# Editing a nanobody against a polyketide cyclase/dehydrase

The binder covers a patch of strands and neighbouring loops on a polyketide cyclase/dehydrase from Oscillospiraceae. On this surface, a tryptophan, a tyrosine, a cysteine and an alanine lie among lysines and glutamates. The binder is a nanobody (VHH) of 112 residues.

Target sequence: MKRERISQMAAVLHAPVEQVWNVVTDNTDWSWRSDLCAIKEKPDGVTFIEYPKKGSETVFRIVKKDPYRLYAFHMEHAMFTGEWTGEFSKAPSGGTCIVFTERLRIRNPVIWLLSFALMDLHGMQERYFHDLRVKLGEKSDEEA

Starting nanobody: EVQLVESGGGLVQAGGSLRLSCVASGITIKDDVLAWYRQPPGNERDWVATILYDKTGYADSVKGRFTVSRDNAKNTLYLQMNSLEPEDTATYYCWDYEPKIWGQGTLVTVSS

Here is the predicted structure of the unmutated complex.
């Protein structure tokens, strides 16, 4: 795959897997996402759109939704296409292990080269995980 | 042909209230993601509030003071602004994400 960026991040959360899953998959409550203005679900039941505070919207199409275990979708954006997968499992401590993987294909070769300097994919995932921990009432890894 | 027209801006004392309106024509807004943005003098447009059906979101700087709403029968988006502060001084714009159109803006000036 030409012009591809891959970012994977994992975390252990204290909340049970059902609660973590419900927060991550609930497109009707985006208030915990610090990067978003809104999420709109389409009538087809598998497509939703994220409208960010800055930049262009991303269209998501759900390709797998296996409750409490695997959530996956295709992403379409003006600058890229891609896939996202979220793996959920019970942690030994009784909480939840999550592993989120994002694979982006940048549409323009020039933008692809610049994206290594200008797009902080790991930082975007860190922001997501921070927002998720706050929603769940948990401390960040740095505080723990 | 497709237009968003803001009104209701003006000069108000700090602590006061204003209600902005945004009337849409040429489109029906009931299923659209709608927002208010504001542009303080000499600055870029900043997000203020968003509404989709019964779901709303607000910038931290306006939470608890501003309320976004709409009247689908009148094809109109509203912004109720309470407890206004001088830092709220800006031109306020409505935005419809679907056709990606802005209104012309309405100026709000909050004096101390």
């Amino acid at each position: 795959m030409k012009r591809e960026r891959i970012s994977q991040m994992a975390a252990v959360l204290h909340a049970p897997v059902e609660q973590v899953w419900n927060v991550v998959t609930d497109n009707t409550d985006w208030s915990w996402r610090s990067d978003l203005c809104a999420i709109k679900e389409k009538p087809d039941g598998v497509t939703f759109i994220e409208y960010p505070k800055k930049g262009s919207e991303t269209v998501f199409r759900i390709v797998k939704k296996d409750p409490y275990r695997l959530y996956a979708f295709h992403m379409e954006h003006a600058m890229f296409t891609g896939e996202w997968t979220g793996e959920f499992s019970k942690a030994p401590s009784g909480g939840t292990c999550i592993v989120f993987t994002e694979r982006l294909r940048i549409r323009n070769p020039v933008i692809w080269l610049l994206s290594f300097a200008l797009m902080d994919l790991h930082g975007m995932q860190e922001r997501y995980f921070h927002d998720l921990r706050v929603k769940l009432g948990e401390k960040s890894d740095e505080e723990a | 042909e497709v237009q968003l027209v803001e009104s209701g801006g003006g000069l108000v004392q700090a602590g006061g209230s204003l209600r902005l309106s945004c009337v849409a024509s040429g489109i029906t807004i009931k299923d659209d993601v709608l927002a208010w943005y504001r542009q303080p003098p000499g600055n870029e447009r900043d997000w203020v509030a968003t509404i989709l059906y019964d779901k709303t979101g607000y910038a931290d700087s306006v939470k608890g003071r501003f309320t976004v709403s709409r009247d689908n029968a009148k094809n109109t988006l509203y912004l109720q602004m309470n407890s206004l502060e001088p830092e709220d001084t800006a031109t306020y714009y409505c935005w419809d994400y679907e056709p990606k159109i802005w209104g012309q803006g309405t100026l709000v000036t909050v004096s101390s």

All structures and outcomes here are computed predictions, and none has been tested by experiment. Numbering is sequential along each chain and follows no antibody scheme. Each step edits the reference, the best design up to that point.

## 1. K55R

Binder Lys55, in CDR2, rests against target Trp30. With K55R installed, the nanobody is predicted to be a better binder, and this variant becomes the reference.

Arg55 keeps the Trp30 contact and also reaches target Thr28. Both side chains are positive, so the gain probably comes from arginine's longer reach and flat guanidinium group, which can cover more of this target loop.

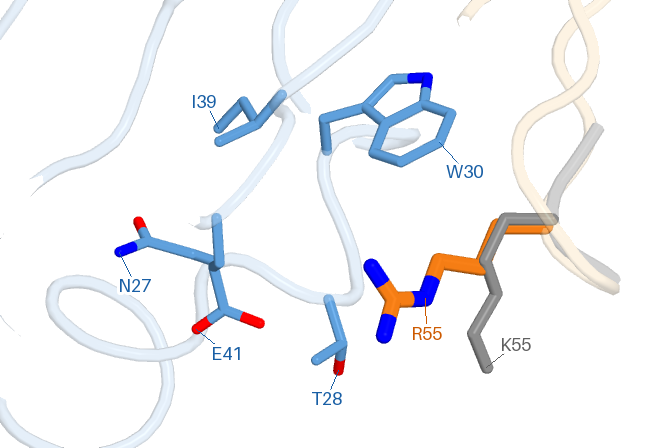
K55R, with the old side chain in gray, the new one in orange, and target residues including Thr28 and Trp30 in blue. The close-ups each come from a single predicted structure, whose polar contacts are dashed; the text counts only contacts that most of the models share.

## 2. R55T

R55T puts a short, polar residue in place of the arginine lying against target Thr28 and Trp30. Upon this edit, the complex is predicted to form less readily, so Arg55 stays.

Thr55 still touches Trp30 and makes a hydrogen bond to the backbone of Thr28. That bond apparently does not make up for losing arginine's surface area or charge.

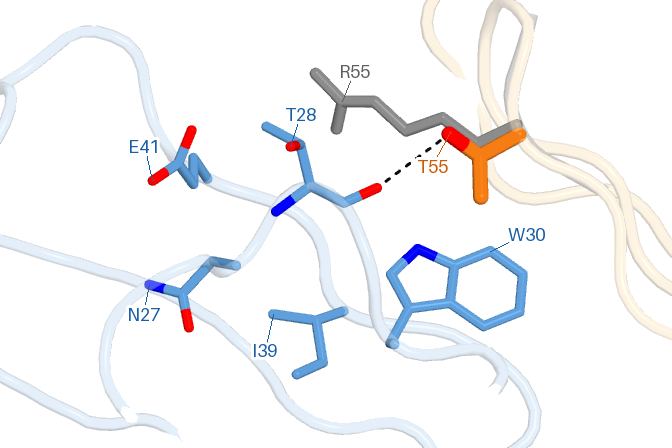
R55T beside target Asn27, Thr28 and Trp30.

## 3. L52Y

In the reference, CDR2 residue Leu52 leans on target Lys40. The L52Y variant seems, in the model, to bind less strongly than the reference and is set aside.

Tyr52 still meets Lys40, and binder Arg55 gains a salt bridge with target Glu41, so the contacts do not explain the decline. The larger, more rigid ring may fit less comfortably than leucine.

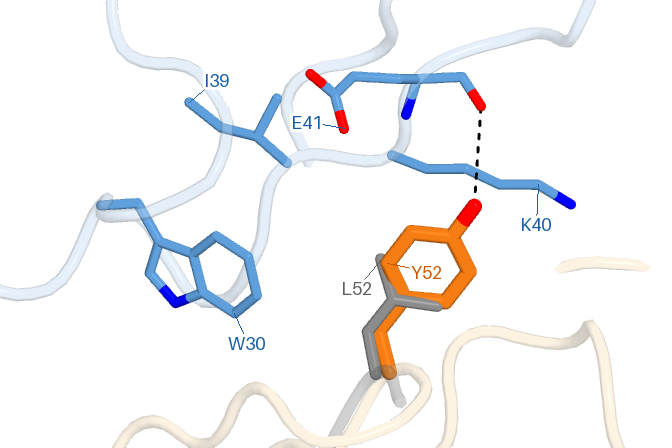
L52Y with target Trp30, Ile39, Lys40 and Glu41.

## 4. D31N+R55L

Binder Asp31, in CDR1, makes a backbone hydrogen bond to target Lys40, while Arg55 covers target Thr28 and Trp30. Relative to the reference, D31N+R55L makes the nanobody a far poorer predicted binder, and neither edit is kept.

The variant cannot be placed reliably on the target, so its contacts are unknown. Each edit removes a charge from the interface, and this step alone cannot divide the loss between them.

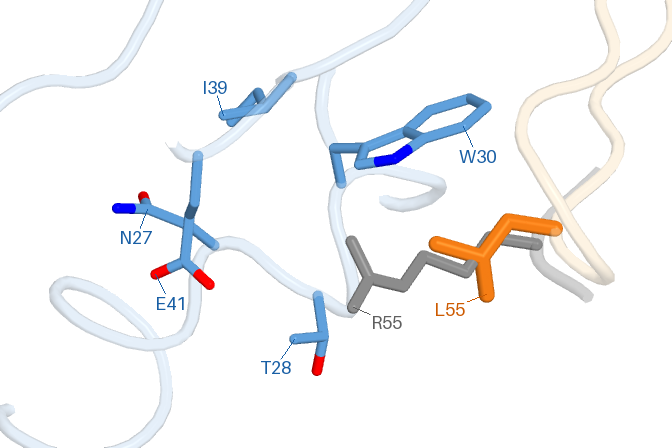
The R55L edit near target Thr28, Trp30 and Glu41.

## 5. V33Y+E98D

Binder Val33, in CDR1, sits against target Lys40 and Tyr51. Glu98, in CDR3, forms a salt bridge with the same lysine and a hydrogen bond with the same tyrosine. Think of V33Y+E98D as a large downgrade to predicted binding; the reference stands.

No dependable binding arrangement emerges. Tyrosine may crowd the space that valine fills, and the shorter aspartate may fall short of glutamate's partners. Either or both could be responsible.

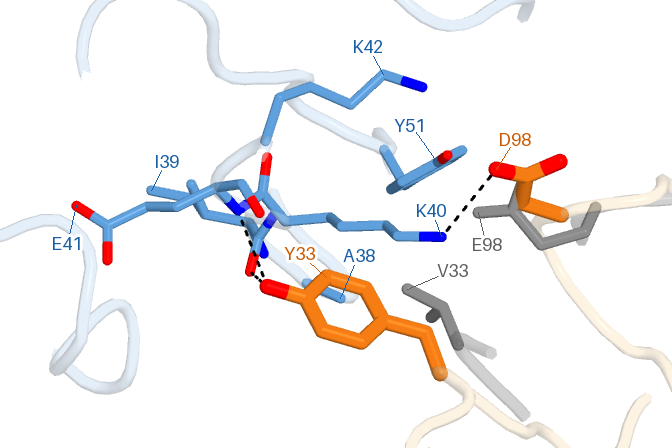
V33Y+E98D with target Ala38, Lys40 and Tyr51.

## 6. V33K+L52N

Binder Val33 and Leu52 both touch target Lys40, and Val33 also meets target Tyr51. With V33K+L52N installed, the nanobody is expected to be a far inferior binder, and the pair is dropped.

Its position on the target becomes uncertain. Lysine's hydrocarbon stem makes a good partner for nonpolar side chains, and both edits plausibly weaken such packing around Lys40. Binder Lys33 could also repel it, although the edits are not separated here.

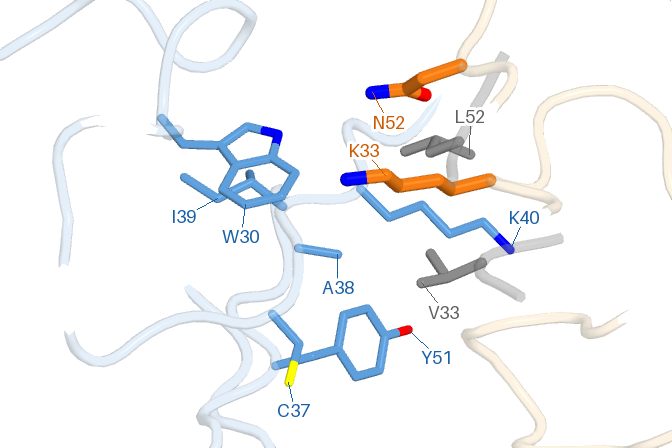
V33K+L52N among target Trp30, Ala38, Lys40 and Tyr51.

## 7. D32M+Y97N

Binder Asp32, in CDR1, only grazes target Lys40, while Tyr97, in CDR3, lies against target Tyr51. Upon D32M+Y97N, the complex is predicted to form more readily, and both edits join Arg55 in the new reference.

Met32 has no consistent partner on the target. Asn97 stays against Tyr51 and adds a hydrogen bond to it. Elsewhere, binder Tyr37 and Thr50 gain hydrogen bonds to the backbones of target Lys53 and Cys37, respectively, and binder Glu44 gains a salt bridge with target Lys54. The smaller residue at 97 may let the nanobody settle closer, but this step alone cannot credit either edit.

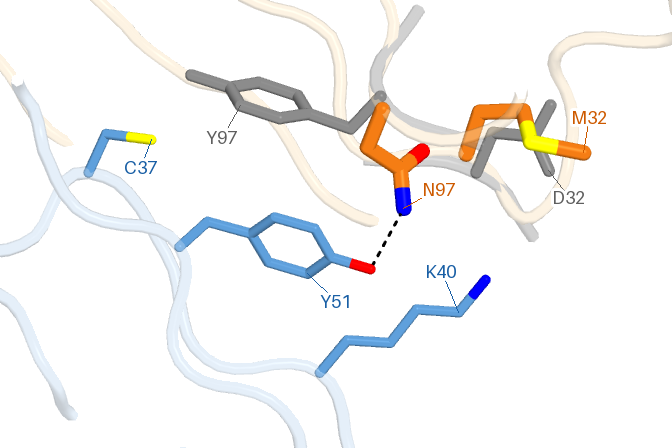
D32M+Y97N with target Cys37, Lys40 and Tyr51.

## 8. D31N

D31N, now on its own, neutralises the CDR1 aspartate whose backbone bonds to target Lys40. The variant appears, by computation, to bind much less strongly than the reference, so Asp31 stays.

Asn31 keeps the backbone hydrogen bond, so the contacts do not account for the loss. Because the two residues are nearly the same size, the carboxylate itself probably matters, perhaps by attracting Lys40 from a distance or by holding CDR1 in shape.

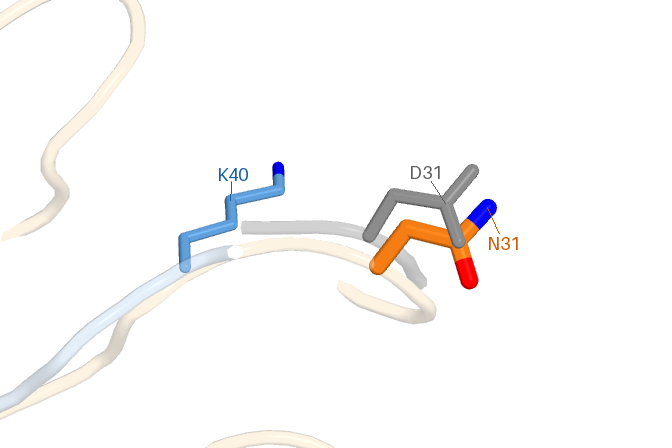
D31N next to target Lys40.

## 9. T50G

Binder Thr50, in CDR2, nestles against target Trp30 and Cys37 and hydrogen bonds to the Cys37 backbone. Relative to the reference, T50G is predicted to give a much poorer binder and is not carried forward.

The model finds no convincing placement for the variant. Glycine has neither threonine's methyl group for packing nor its hydroxyl for hydrogen bonding, and it may also loosen the binder's backbone.

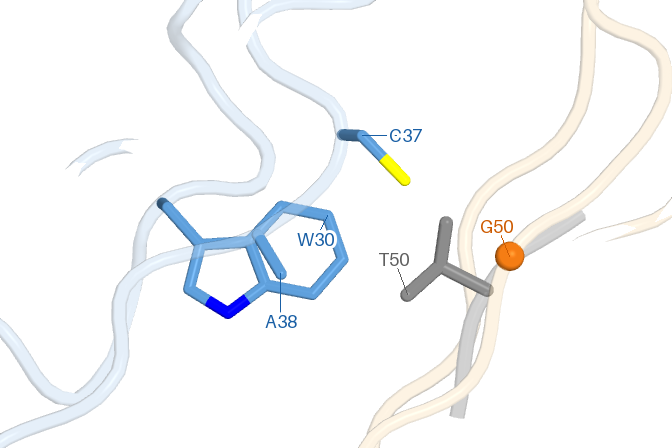
T50G opposite target Trp30, Cys37 and Ala38.

## 10. D31N+K100E

Binder Asp31 has its backbone bond to target Lys40, and Lys100, in CDR3, forms a salt bridge with target Glu57. D31N+K100E amounts to a large downgrade to modelled binding, leaving the reference unchanged.

The complex is too uncertain for contacts to be assigned. Glu100 would probably repel Glu57, but D31N alone already brings a large predicted loss, so the cost of this charge reversal is unknown.

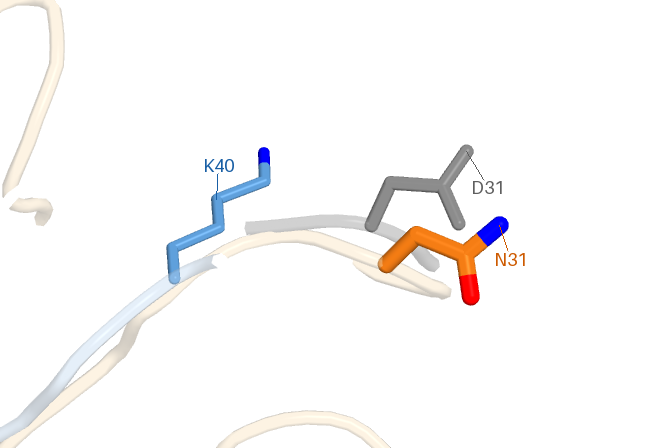
The D31N edit near target Lys40, with the variant laid onto the earlier design's pose.

## 11. D31T

D31T places a neutral, branched side chain on the binder residue whose backbone bonds to target Lys40. With it installed, the nanobody is expected to prove a far weaker binder, and Asp31 is retained.

The variant has no well-defined seat on the target. Like asparagine, threonine lacks the negative charge, which fits a role for the carboxylate. Its branching might further disturb the loop.

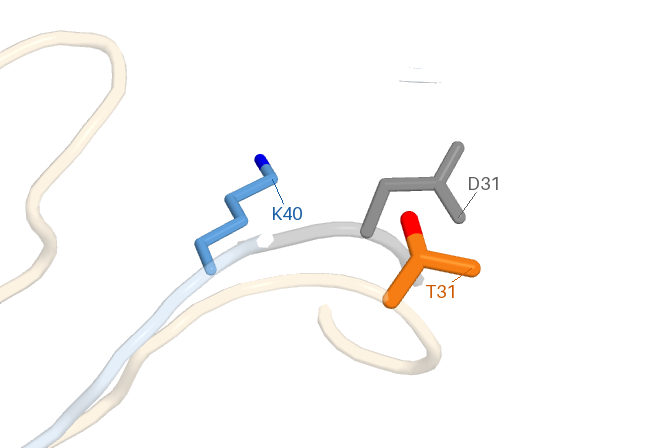
D31T beside target Lys40.

## 12. M32D

Binder Met32 makes no lasting contact with the target, and M32D restores the starting residue. Upon this edit, the complex is predicted to form more readily, and the variant becomes the reference.

Asp32 again just brushes target Lys40. An acid near that lysine probably suits the site better than a nonpolar side chain without a partner. The design now differs from the step 1 reference only by Y97N, which identifies that edit as the source of the gain in step 7.

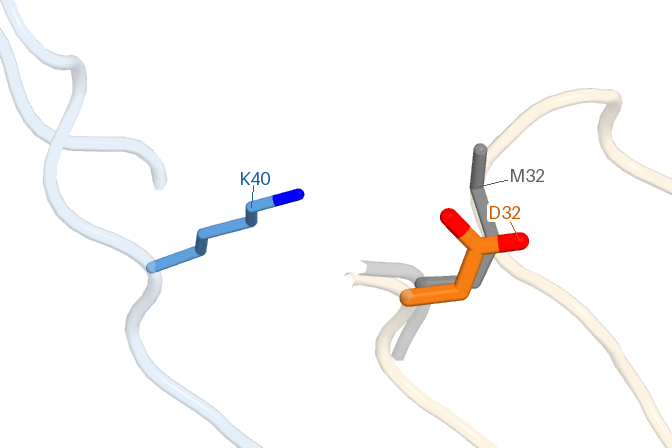
M32D near target Lys40.

## 13. D31Q

D31Q swaps binder Asp31, with its backbone bond to target Lys40, for a longer, neutral amide. The modelled variant seems to bind far less strongly than the reference and is discarded.

Gln31 has no persistent contact with the target, and binder Val33 loses touch with Lys40. Binder Asp32 gains a salt bridge with that lysine, which evidently does not compensate. The shift suggests that Asp31 helps to organise CDR1 around Lys40.

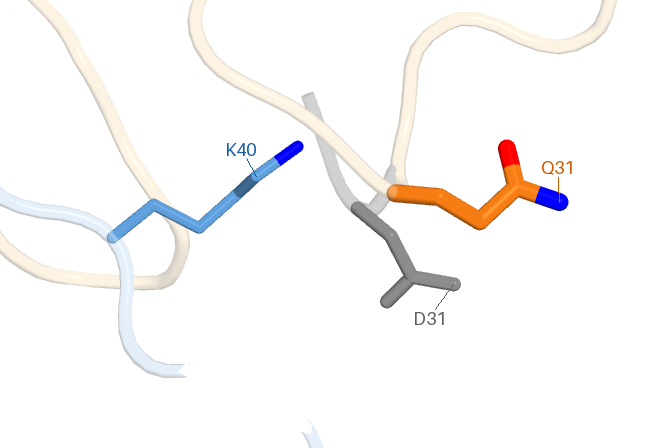
D31Q with target Lys40.

## 14. V33L

In the current reference, binder Val33 fits against target Ala38, Lys40 and Tyr51. Relative to that design, V33L makes a far poorer predicted binder, so valine stays.

No trustworthy structure of the complex results. Leucine is also nonpolar and only one carbon larger, which points to a tight space or a need for valine's branching close to the backbone.

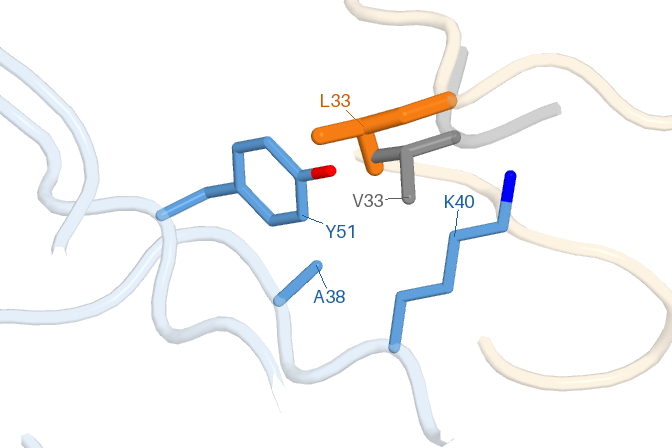
V33L facing target Ala38, Lys40 and Tyr51.

## 15. V33W

V33W puts the largest aromatic side chain where binder Val33 meets target Ala38, Lys40 and Tyr51. Think of it as a large downgrade to predicted binding; the reference keeps Val33.

The model cannot settle on how this variant binds. As with leucine, the likely problem is excess bulk holding the nanobody away from the target's strands.

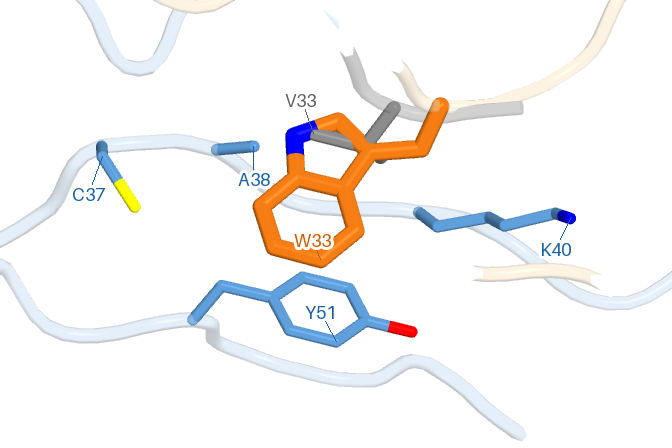
V33W with target Cys37, Ala38, Lys40 and Tyr51.

## The resulting design

The best design overall is the reference from step 12, which carries K55R+Y97N. It is predicted to bind far better than the starting nanobody, and its interface is modelled with confidence.

Final sequence: EVQLVESGGGLVQAGGSLRLSCVASGITIKDDVLAWYRQPPGNERDWVATILYDRTGYADSVKGRFTVSRDNAKNTLYLQMNSLEPEDTATYYCWDNEPKIWGQGTLVTVSS

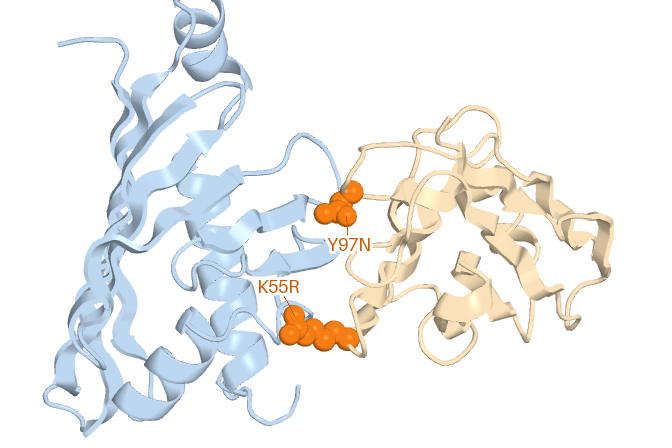
The whole final complex, with the target in pale blue, the binder in pale orange and the side chains changed by K55R+Y97N as orange spheres.

## What this target wants from a binder

Around target Lys40, the predictions favor acidic residues beside compact nonpolar ones. Binder Asp31 supplies a backbone hydrogen bond, Asp32 is preferred to methionine, and Leu52 and Val33 lie against the lysine, with Val33 also meeting target Ala38 and Tyr51.

Small polar side chains are favored where they can both pack and hydrogen bond: binder Thr50 at target Trp30 and Cys37, and Asn97 at target Tyr51, which binder Trp95 also touches. At position 55, arginine reaches target Thr28 and fares better than lysine or threonine.

The framework contributes too, with Trp47 against target Cys37 and Lys53, Tyr37 bonded to the Lys53 backbone, and Glu44 paired with target Lys54. In CDR3, Lys100 pairs with target Glu57. No step isolates the value of these contacts.

The predictions argue most strongly against neutralising Asp31, enlarging Val33 or removing the Thr50 side chain, and more moderately against tyrosine at 52. Even edits that look conservative, such as D31N and V33L, carry large predicted costs on this surface.